Researcher: The target is the lipid A acyltransferase PagP from Bordetella bronchiseptica: CDGWPSWARGACQRVDQIWNEGGNDLYLTGYSWHNRAMYSSDKIRSFNELAWGGGLGKSIYDEDGDWQGLYAMAFLDSHSDIEPIAGYGFQKIGRIGADTRLGIGYTVFLTSRSDIMSRVPFPGILPLVSAGYRDATLYATYIPGGKGNGNVLFMFGRWEF

The starting nanobody, numbered sequentially along its chain: QGQLVESGGGLVQPGGSLRLSCADAGDSFSKNSMAWYRQAPGKERELVARIRSIGIATYADFVKGRFTISRDNAKSTLYLQMNSLKPEDTAMYYCARLEYRKGPRVYWGQGTRVTVSA

Modeller: All structures and binding outcomes here are computed, and would take experiments to confirm.

Researcher: The binder's Ile56 rests against target Gln13, and its Gly103 grazes target Tyr61. Do p.Ile56Lys and p.Gly103Met give better predicted affinity?

Modeller: No, poorer predicted affinity. The variant has no reliable placement on the target, so contacts cannot explain the loss.

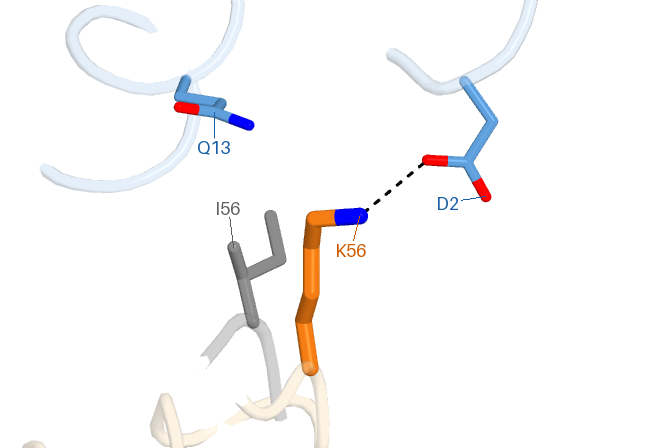
The p.Ile56Lys change with target Asp2 and Gln13, showing the old side chain in gray, the new in orange and target residues in blue. Only one of the repeated predictions is pictured each time, with dashes for its possible hydrogen bonds; the description keeps to bonds found in a majority of the models.

Researcher: Binder Arg52 hydrogen-bonds to target Gln13's backbone, Ile54 contacts target Asp16 and Asn20, and Arg101 covers target Gly22 and Gly23. What's the outcome of p.Arg52Asp, p.Ile54Thr and p.Arg101Ile?

Modeller: A reduction in predicted binding. The new contacts are uncertain, and no single change can be blamed.

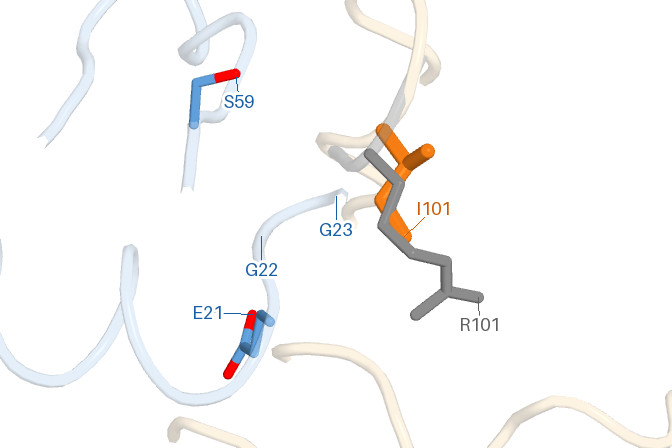
The p.Arg101Ile change with target Glu21, Gly22 and Gly23.

Researcher: Binder Ser53 hydrogen-bonds to target Glu21, Tyr100 spans target Gln17 and Ile60 through Glu63, and Pro104 meets target Gly65. Does the p.Ser53Glu, p.Tyr100Lys, p.Pro104Tyr variant lose affinity?

Modeller: Yes, much predicted affinity is lost. The geometry is unresolved, but a glutamate facing target Glu21 could be repelled.

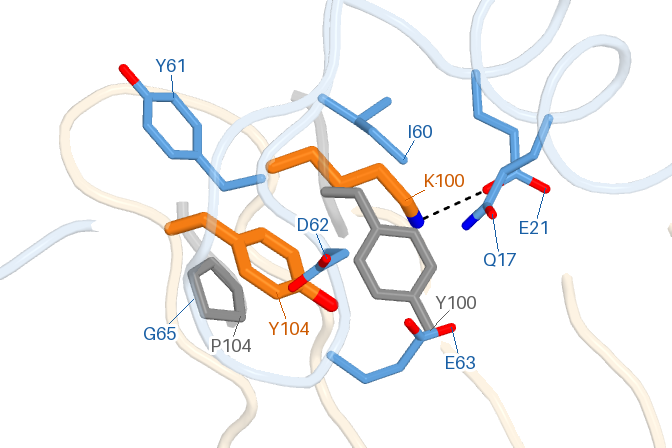
Changes p.Tyr100Lys and p.Pro104Tyr with target Tyr61, Glu63 and Gly65.

Researcher: Binder Ser33 also hydrogen-bonds to target Glu21. What consequence does p.Ser33Lys have, with p.Arg101Ile by target Gly22 and p.Gly103Tyr by target Tyr61?

Modeller: Predicted binding becomes far weaker, with no dependable docking. Lysine complements glutamate's charge, but may not fit where serine does.

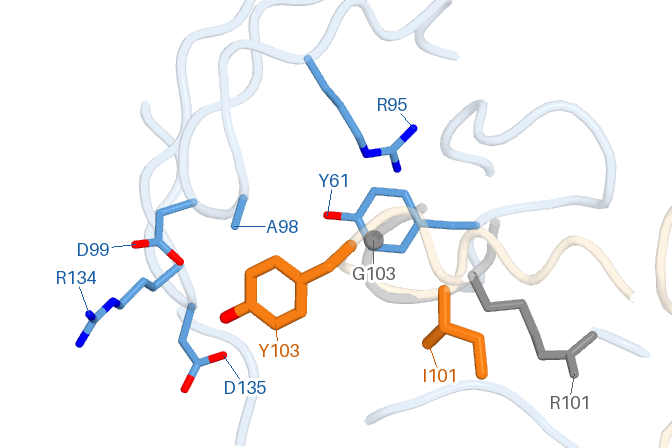
Changes p.Arg101Ile and p.Gly103Tyr with target Tyr61, Arg95 and Asp135, the old binder overlaid on the new pose.

Researcher: Take p.Ser33His and p.Ser53Tyr, both facing target Glu21, plus p.Ile54Tyr beside target Asp16. Does this variant bind more tightly?

Modeller: No; modelled binding is much weaker. Its placement is unclear, though rings could crowd a site suited to small hydroxyls.

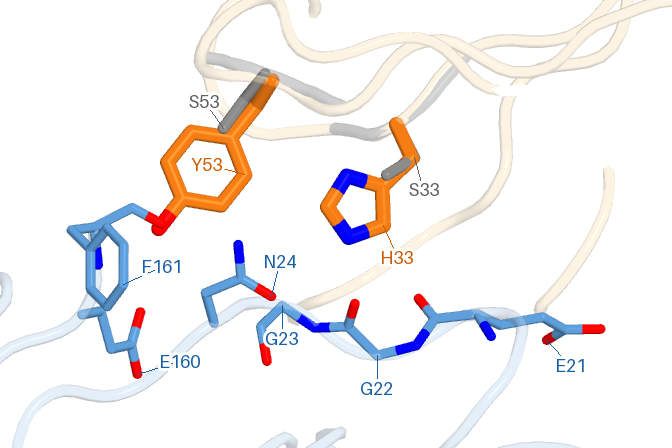
Changes p.Ser33His and p.Ser53Tyr with target Glu21, Gly22 and Phe161, the old binder overlaid on the new pose.

Researcher: Would p.Ser53Leu and p.Tyr100Ile hurt binding? The old side chains hydrogen-bond to target Glu21 and Glu63, respectively.

Modeller: Yes, they're predicted to hurt badly. No trustworthy structure emerges, but neither new side chain can hydrogen-bond, which may matter at target Glu21.

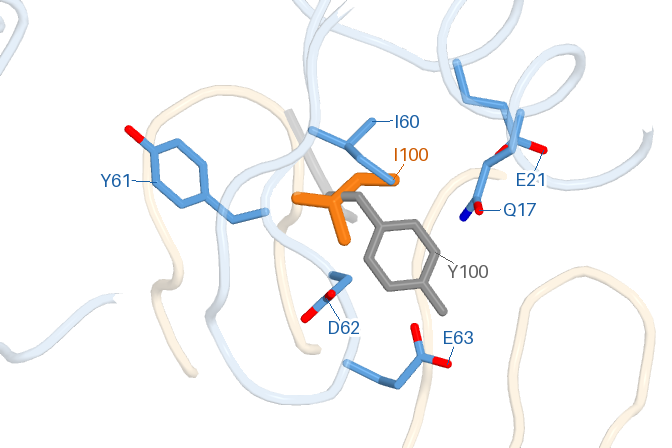
The p.Tyr100Ile change with target Gln17, Ile60 and Glu63.

Researcher: Binder Lys31 skims target Asn20 and Glu21, Ser53 holds that glutamate, and Lys102 forms a salt bridge with target Asp135. Do p.Lys31Tyr, p.Ser53Arg and p.Lys102Trp give better affinity?

Modeller: No, far poorer predicted affinity, so the starting design stays. Contacts are uncertain; losing the hydroxyl and the salt bridge could both contribute.

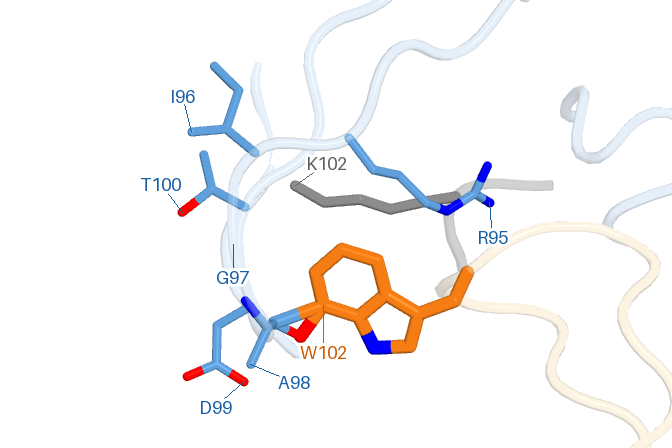
The p.Lys102Trp change with target Arg95 through Thr100, the old binder overlaid on the new pose.

Researcher: What's the binding outcome of p.Ile56Asn, against target Gln13, with p.Tyr100Leu, where the ring covers target Ile60 through Glu63?

Modeller: A predicted improvement, and both carry forward. Binder Asn56 still touches target Gln13. Leu100 keeps the contact with target Ile60 and the backbone hydrogen bond to target Tyr61. Other tyrosine contacts go, as does binder Arg52's bond to target Gln13, so the contacts don't explain the gain.

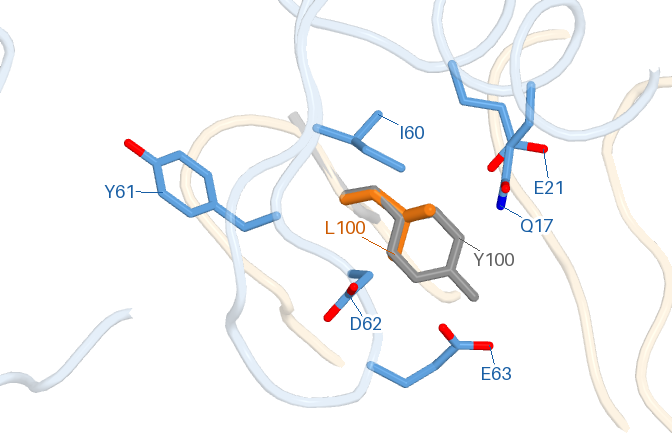
The p.Tyr100Leu change with target Ile60, Tyr61 and Glu63.

Researcher: Binder Ser33 bonds to target Glu21, and Ile54 leans on target Asp16. Does the p.Ser33Ala, p.Ile54Asp variant lose affinity against the best design so far?

Modeller: Yes, predicted affinity falls sharply, with no settled placement. The missing hydroxyl, repulsion from target Asp16, or both may be responsible.

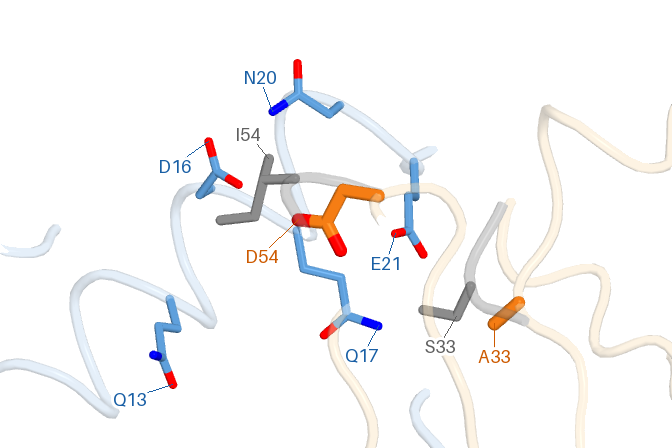
Changes p.Ile54Asp and p.Ser33Ala with target Asp16 and Glu21.

Researcher: Binder Leu100 contacts target Ile60, while Lys102 reaches target Asp135 and Glu160. What consequence do p.Leu100Tyr and p.Lys102Arg have?

Modeller: Essentially none for predicted binding, so neither is kept. Tyrosine regains broad contact, while arginine moves the salt bridge to target Glu160 and bonds to target Phe161's backbone. Gains and losses may balance.

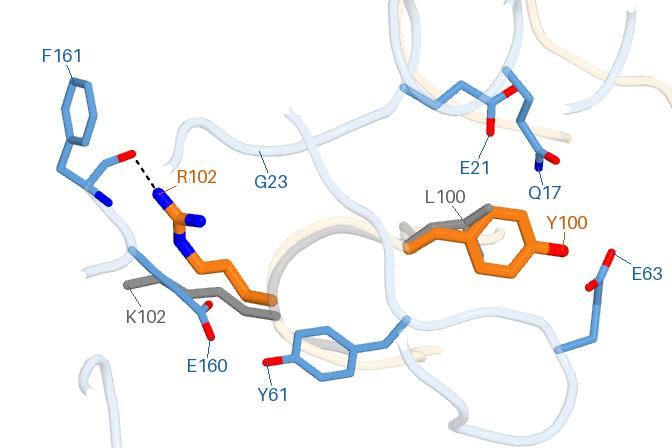
Changes p.Leu100Tyr and p.Lys102Arg with target Tyr61, Glu160 and Phe161.

Researcher: Binder Arg52 hydrogen-bonds to target Gln17 but lies near the likewise positive target Arg14. Does p.Arg52Leu make binding tighter?

Modeller: No; predicted binding is weaker. Leucine touches target Gln17 without the hydrogen bond, and binder Ile54 and Asn56 lose their contacts with the target helix. That may outweigh any relief from repulsion, especially as binder Arg50 now approaches target Arg14.

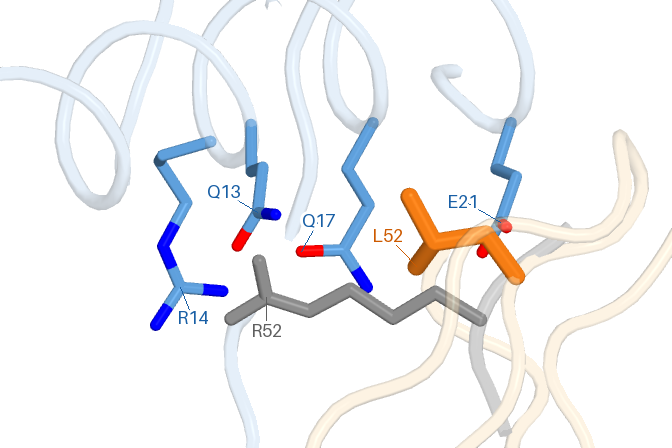
The p.Arg52Leu change with target Arg14 and Gln17.

Researcher: Binder Arg101 now only brushes target Glu21 through Gly23. Would p.Arg101Thr hurt how the binder sticks?

Modeller: Yes, it's predicted to hurt greatly, leaving no reliable docking. Such light contacts don't explain this. Arginine may support the loop's shape or complement the acidic surface nearby.

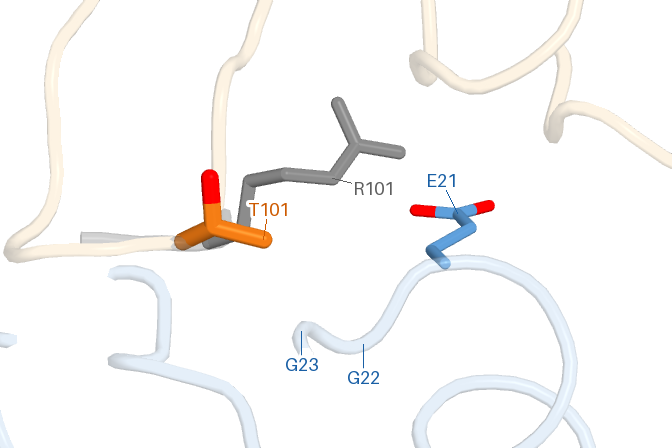
The p.Arg101Thr change with target Glu21, Gly22 and Gly23.

Researcher: Binder Pro104 sits against target Tyr61 and Gly65. Does p.Pro104Lys give better affinity?

Modeller: No, slightly poorer predicted affinity. Lysine bonds to target Glu63's backbone, that glutamate's salt bridge switches from binder Arg50 to Arg52, and binder Asn56 leaves target Gln13. The exchange seems mildly unfavorable.

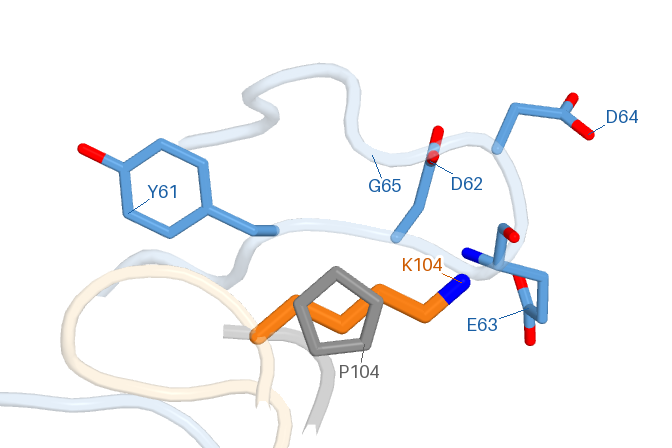
The p.Pro104Lys change with target Tyr61, Glu63 and Gly65.

Researcher: What's the outcome of combining p.Arg52Leu at target Gln17, p.Ile54Ser at target Asp16, and p.Pro104Phe at target Tyr61 and Gly65?

Modeller: An improvement in predicted binding, and all are kept. Binder Leu52 lies along target Gln13, Asp16 and Gln17, and Phe104 covers target Asp62 and Glu63. Binder Ser54 and Asn56 hydrogen-bond to target Asp16, and Arg101 to target Glu21's backbone. Leucine alone is unfavorable, so its companions matter; perhaps the smaller serine lets the loop settle against the helix.

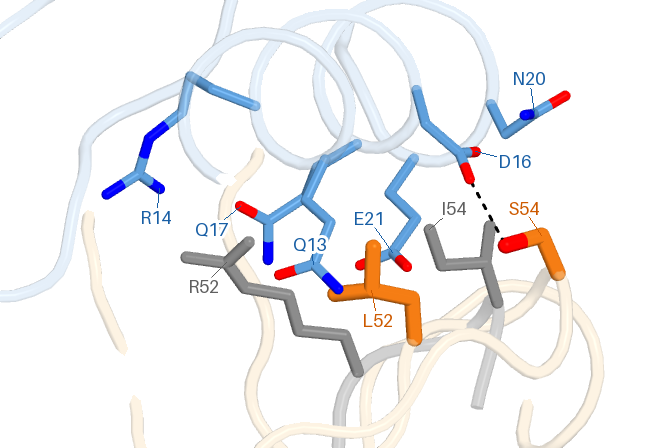
Changes p.Arg52Leu and p.Ile54Ser with target Gln13, Asp16 and Gln17.

Researcher: With binder Leu52 along that helix and Asn56 bonded to target Asp16, does the p.Leu52Thr, p.Asn56Ile variant lose affinity?

Modeller: Yes, predicted affinity is lost. Isoleucine contacts target Gln13 and Asp16, but threonine hardly reaches the helix, and binder Arg101 loses its bond to target Glu21. Threonine may be too short.

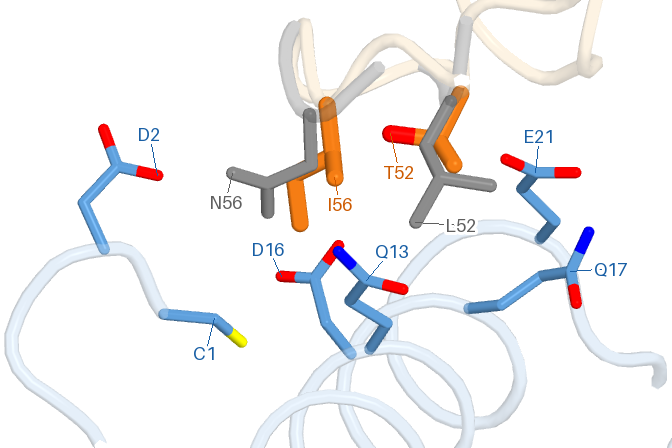
Changes p.Asn56Ile and p.Leu52Thr with target Gln13, Asp16 and Glu21.

Researcher: Binder Leu100 now touches target Gln17 and Ile60, and Lys102 pairs with target Asp135. What consequence do p.Leu100Tyr and p.Lys102Arg have in this background?

Modeller: Predicted binding becomes slightly stronger, and both carry forward. Tyrosine hydrogen-bonds to target Gln17 and Glu63, while arginine keeps the bridge to target Asp135. The earlier variant with this pair lacks those bonds, which may explain the difference.

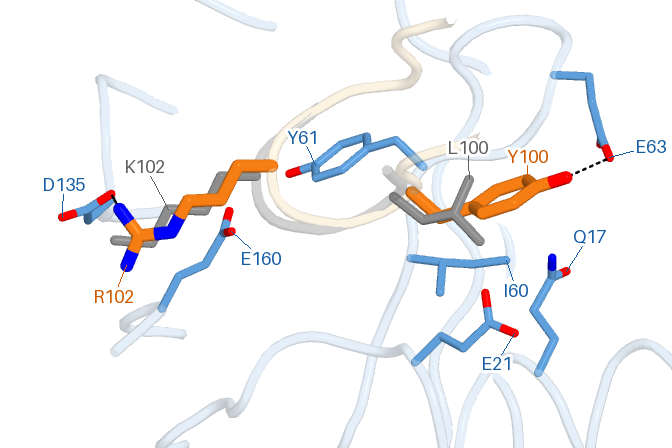
Changes p.Leu100Tyr and p.Lys102Arg with target Gln17, Glu63 and Asp135.

Researcher: Binder Asn56 still bonds to target Asp16. With p.Asn56Ile alone, is binding tighter than in the best design so far?

Modeller: Yes, it is modelled as slightly tighter, and the change stays. Isoleucine rests on target Gln13 and Asp16, apparently offsetting binder Leu52's lost contact with target Asp16 and Tyr100's lost bond to target Gln17. This suggests threonine is the liability in the earlier pairing.

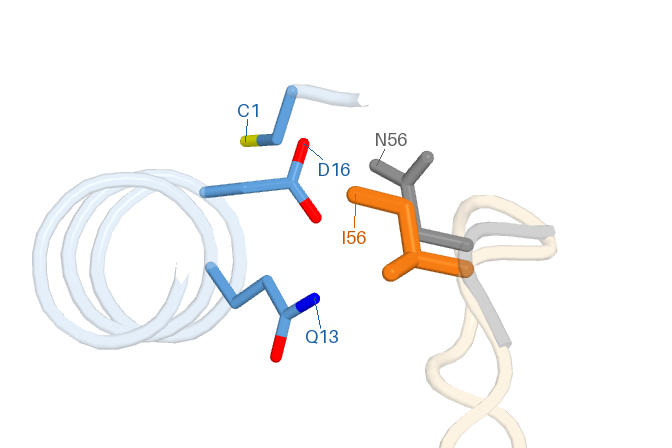
The p.Asn56Ile change with target Cys1, Gln13 and Asp16.

Researcher: Binder Arg102 engages target Asp135 and the backbone of target Glu160, while Gly103 grazes target Tyr61. Would p.Arg102Phe and p.Gly103Phe hurt?

Modeller: No real effect is predicted, and neither is kept. Binder Phe102 meets target Phe161, while Phe103 makes little contact. New hydrogen bonds from binder Tyr100 to target Gln17, and Arg101 to target Phe161's backbone, may help replace the salt bridge.

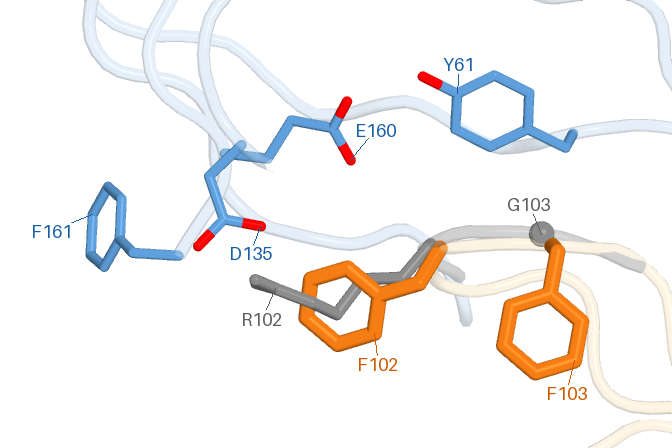
Changes p.Arg102Phe and p.Gly103Phe with target Tyr61, Asp135 and Phe161.

Researcher: Binder Ile56 contacts target Gln13 and Asp16, Arg102 pairs with target Asp135, and Phe104 covers target Asp62 and Glu63. Do p.Ile56His, p.Arg102Phe and p.Phe104Asn give better affinity?

Modeller: No, far poorer predicted affinity. Histidine scarcely meets the target, phenylalanine contacts target Glu160 and Phe161, and asparagine bonds to target Asp62's backbone. Binder Ser33 loses a bond to target Gln17. Since the previous variant tolerates Phe102, poorer packing at binder positions 56 and 104 seems the likelier cause.

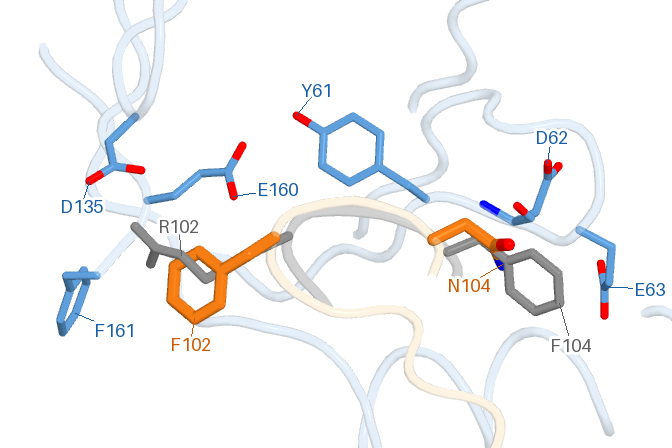
Changes p.Arg102Phe and p.Phe104Asn with target Asp62, Glu160 and Phe161.

Researcher: Which design is best overall?

Modeller: The one with p.Arg52Leu, p.Ile54Ser, p.Lys102Arg and p.Pro104Phe, predicted to bind far better than the start: QGQLVESGGGLVQPGGSLRLSCADAGDSFSKNSMAWYRQAPGKERELVARILSSGIATYADFVKGRFTISRDNAKSTLYLQMNSLKPEDTAMYYCARLEYRRGFRVYWGQGTRVTVSA

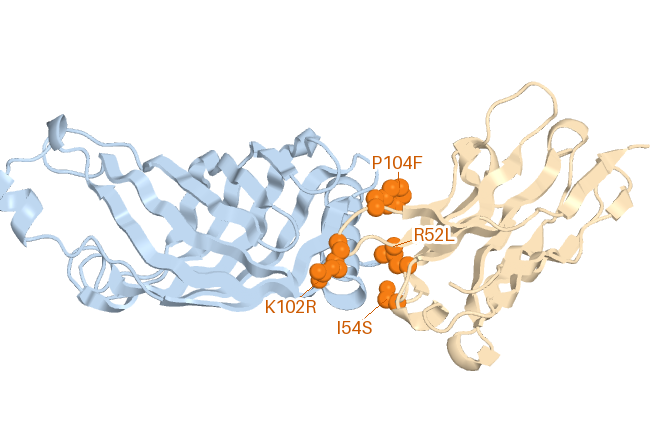
The final complex, with the target pale blue, the binder pale orange and side chains differing from the start as orange spheres.

Researcher: What does this target want from a binder?

Modeller: The predictions favor small hydroxyls, binder Ser33 and Ser53, holding target Glu21. Every variant replacing either fares far worse, though always with other changes. Along the same target helix, they favor binder Leu52 and Ile56 for packing and Ser54 for a hydrogen bond to target Asp16, with the leucine succeeding only alongside Ser54 and Phe104.

In the binder's CDR3 loop, they favor tyrosine or leucine at 100, its backbone bonded to target Tyr61, arginine at 101, and phenylalanine at 104 over target Asp62 and Glu63. Binder position 102 suits a positive side chain facing target Asp135, although phenylalanine can be tolerated.

They argue against bulky or charged replacements at binder positions 33 and 53, an acid facing target Asp16, and discarding binder Arg101 merely because its contacts look light.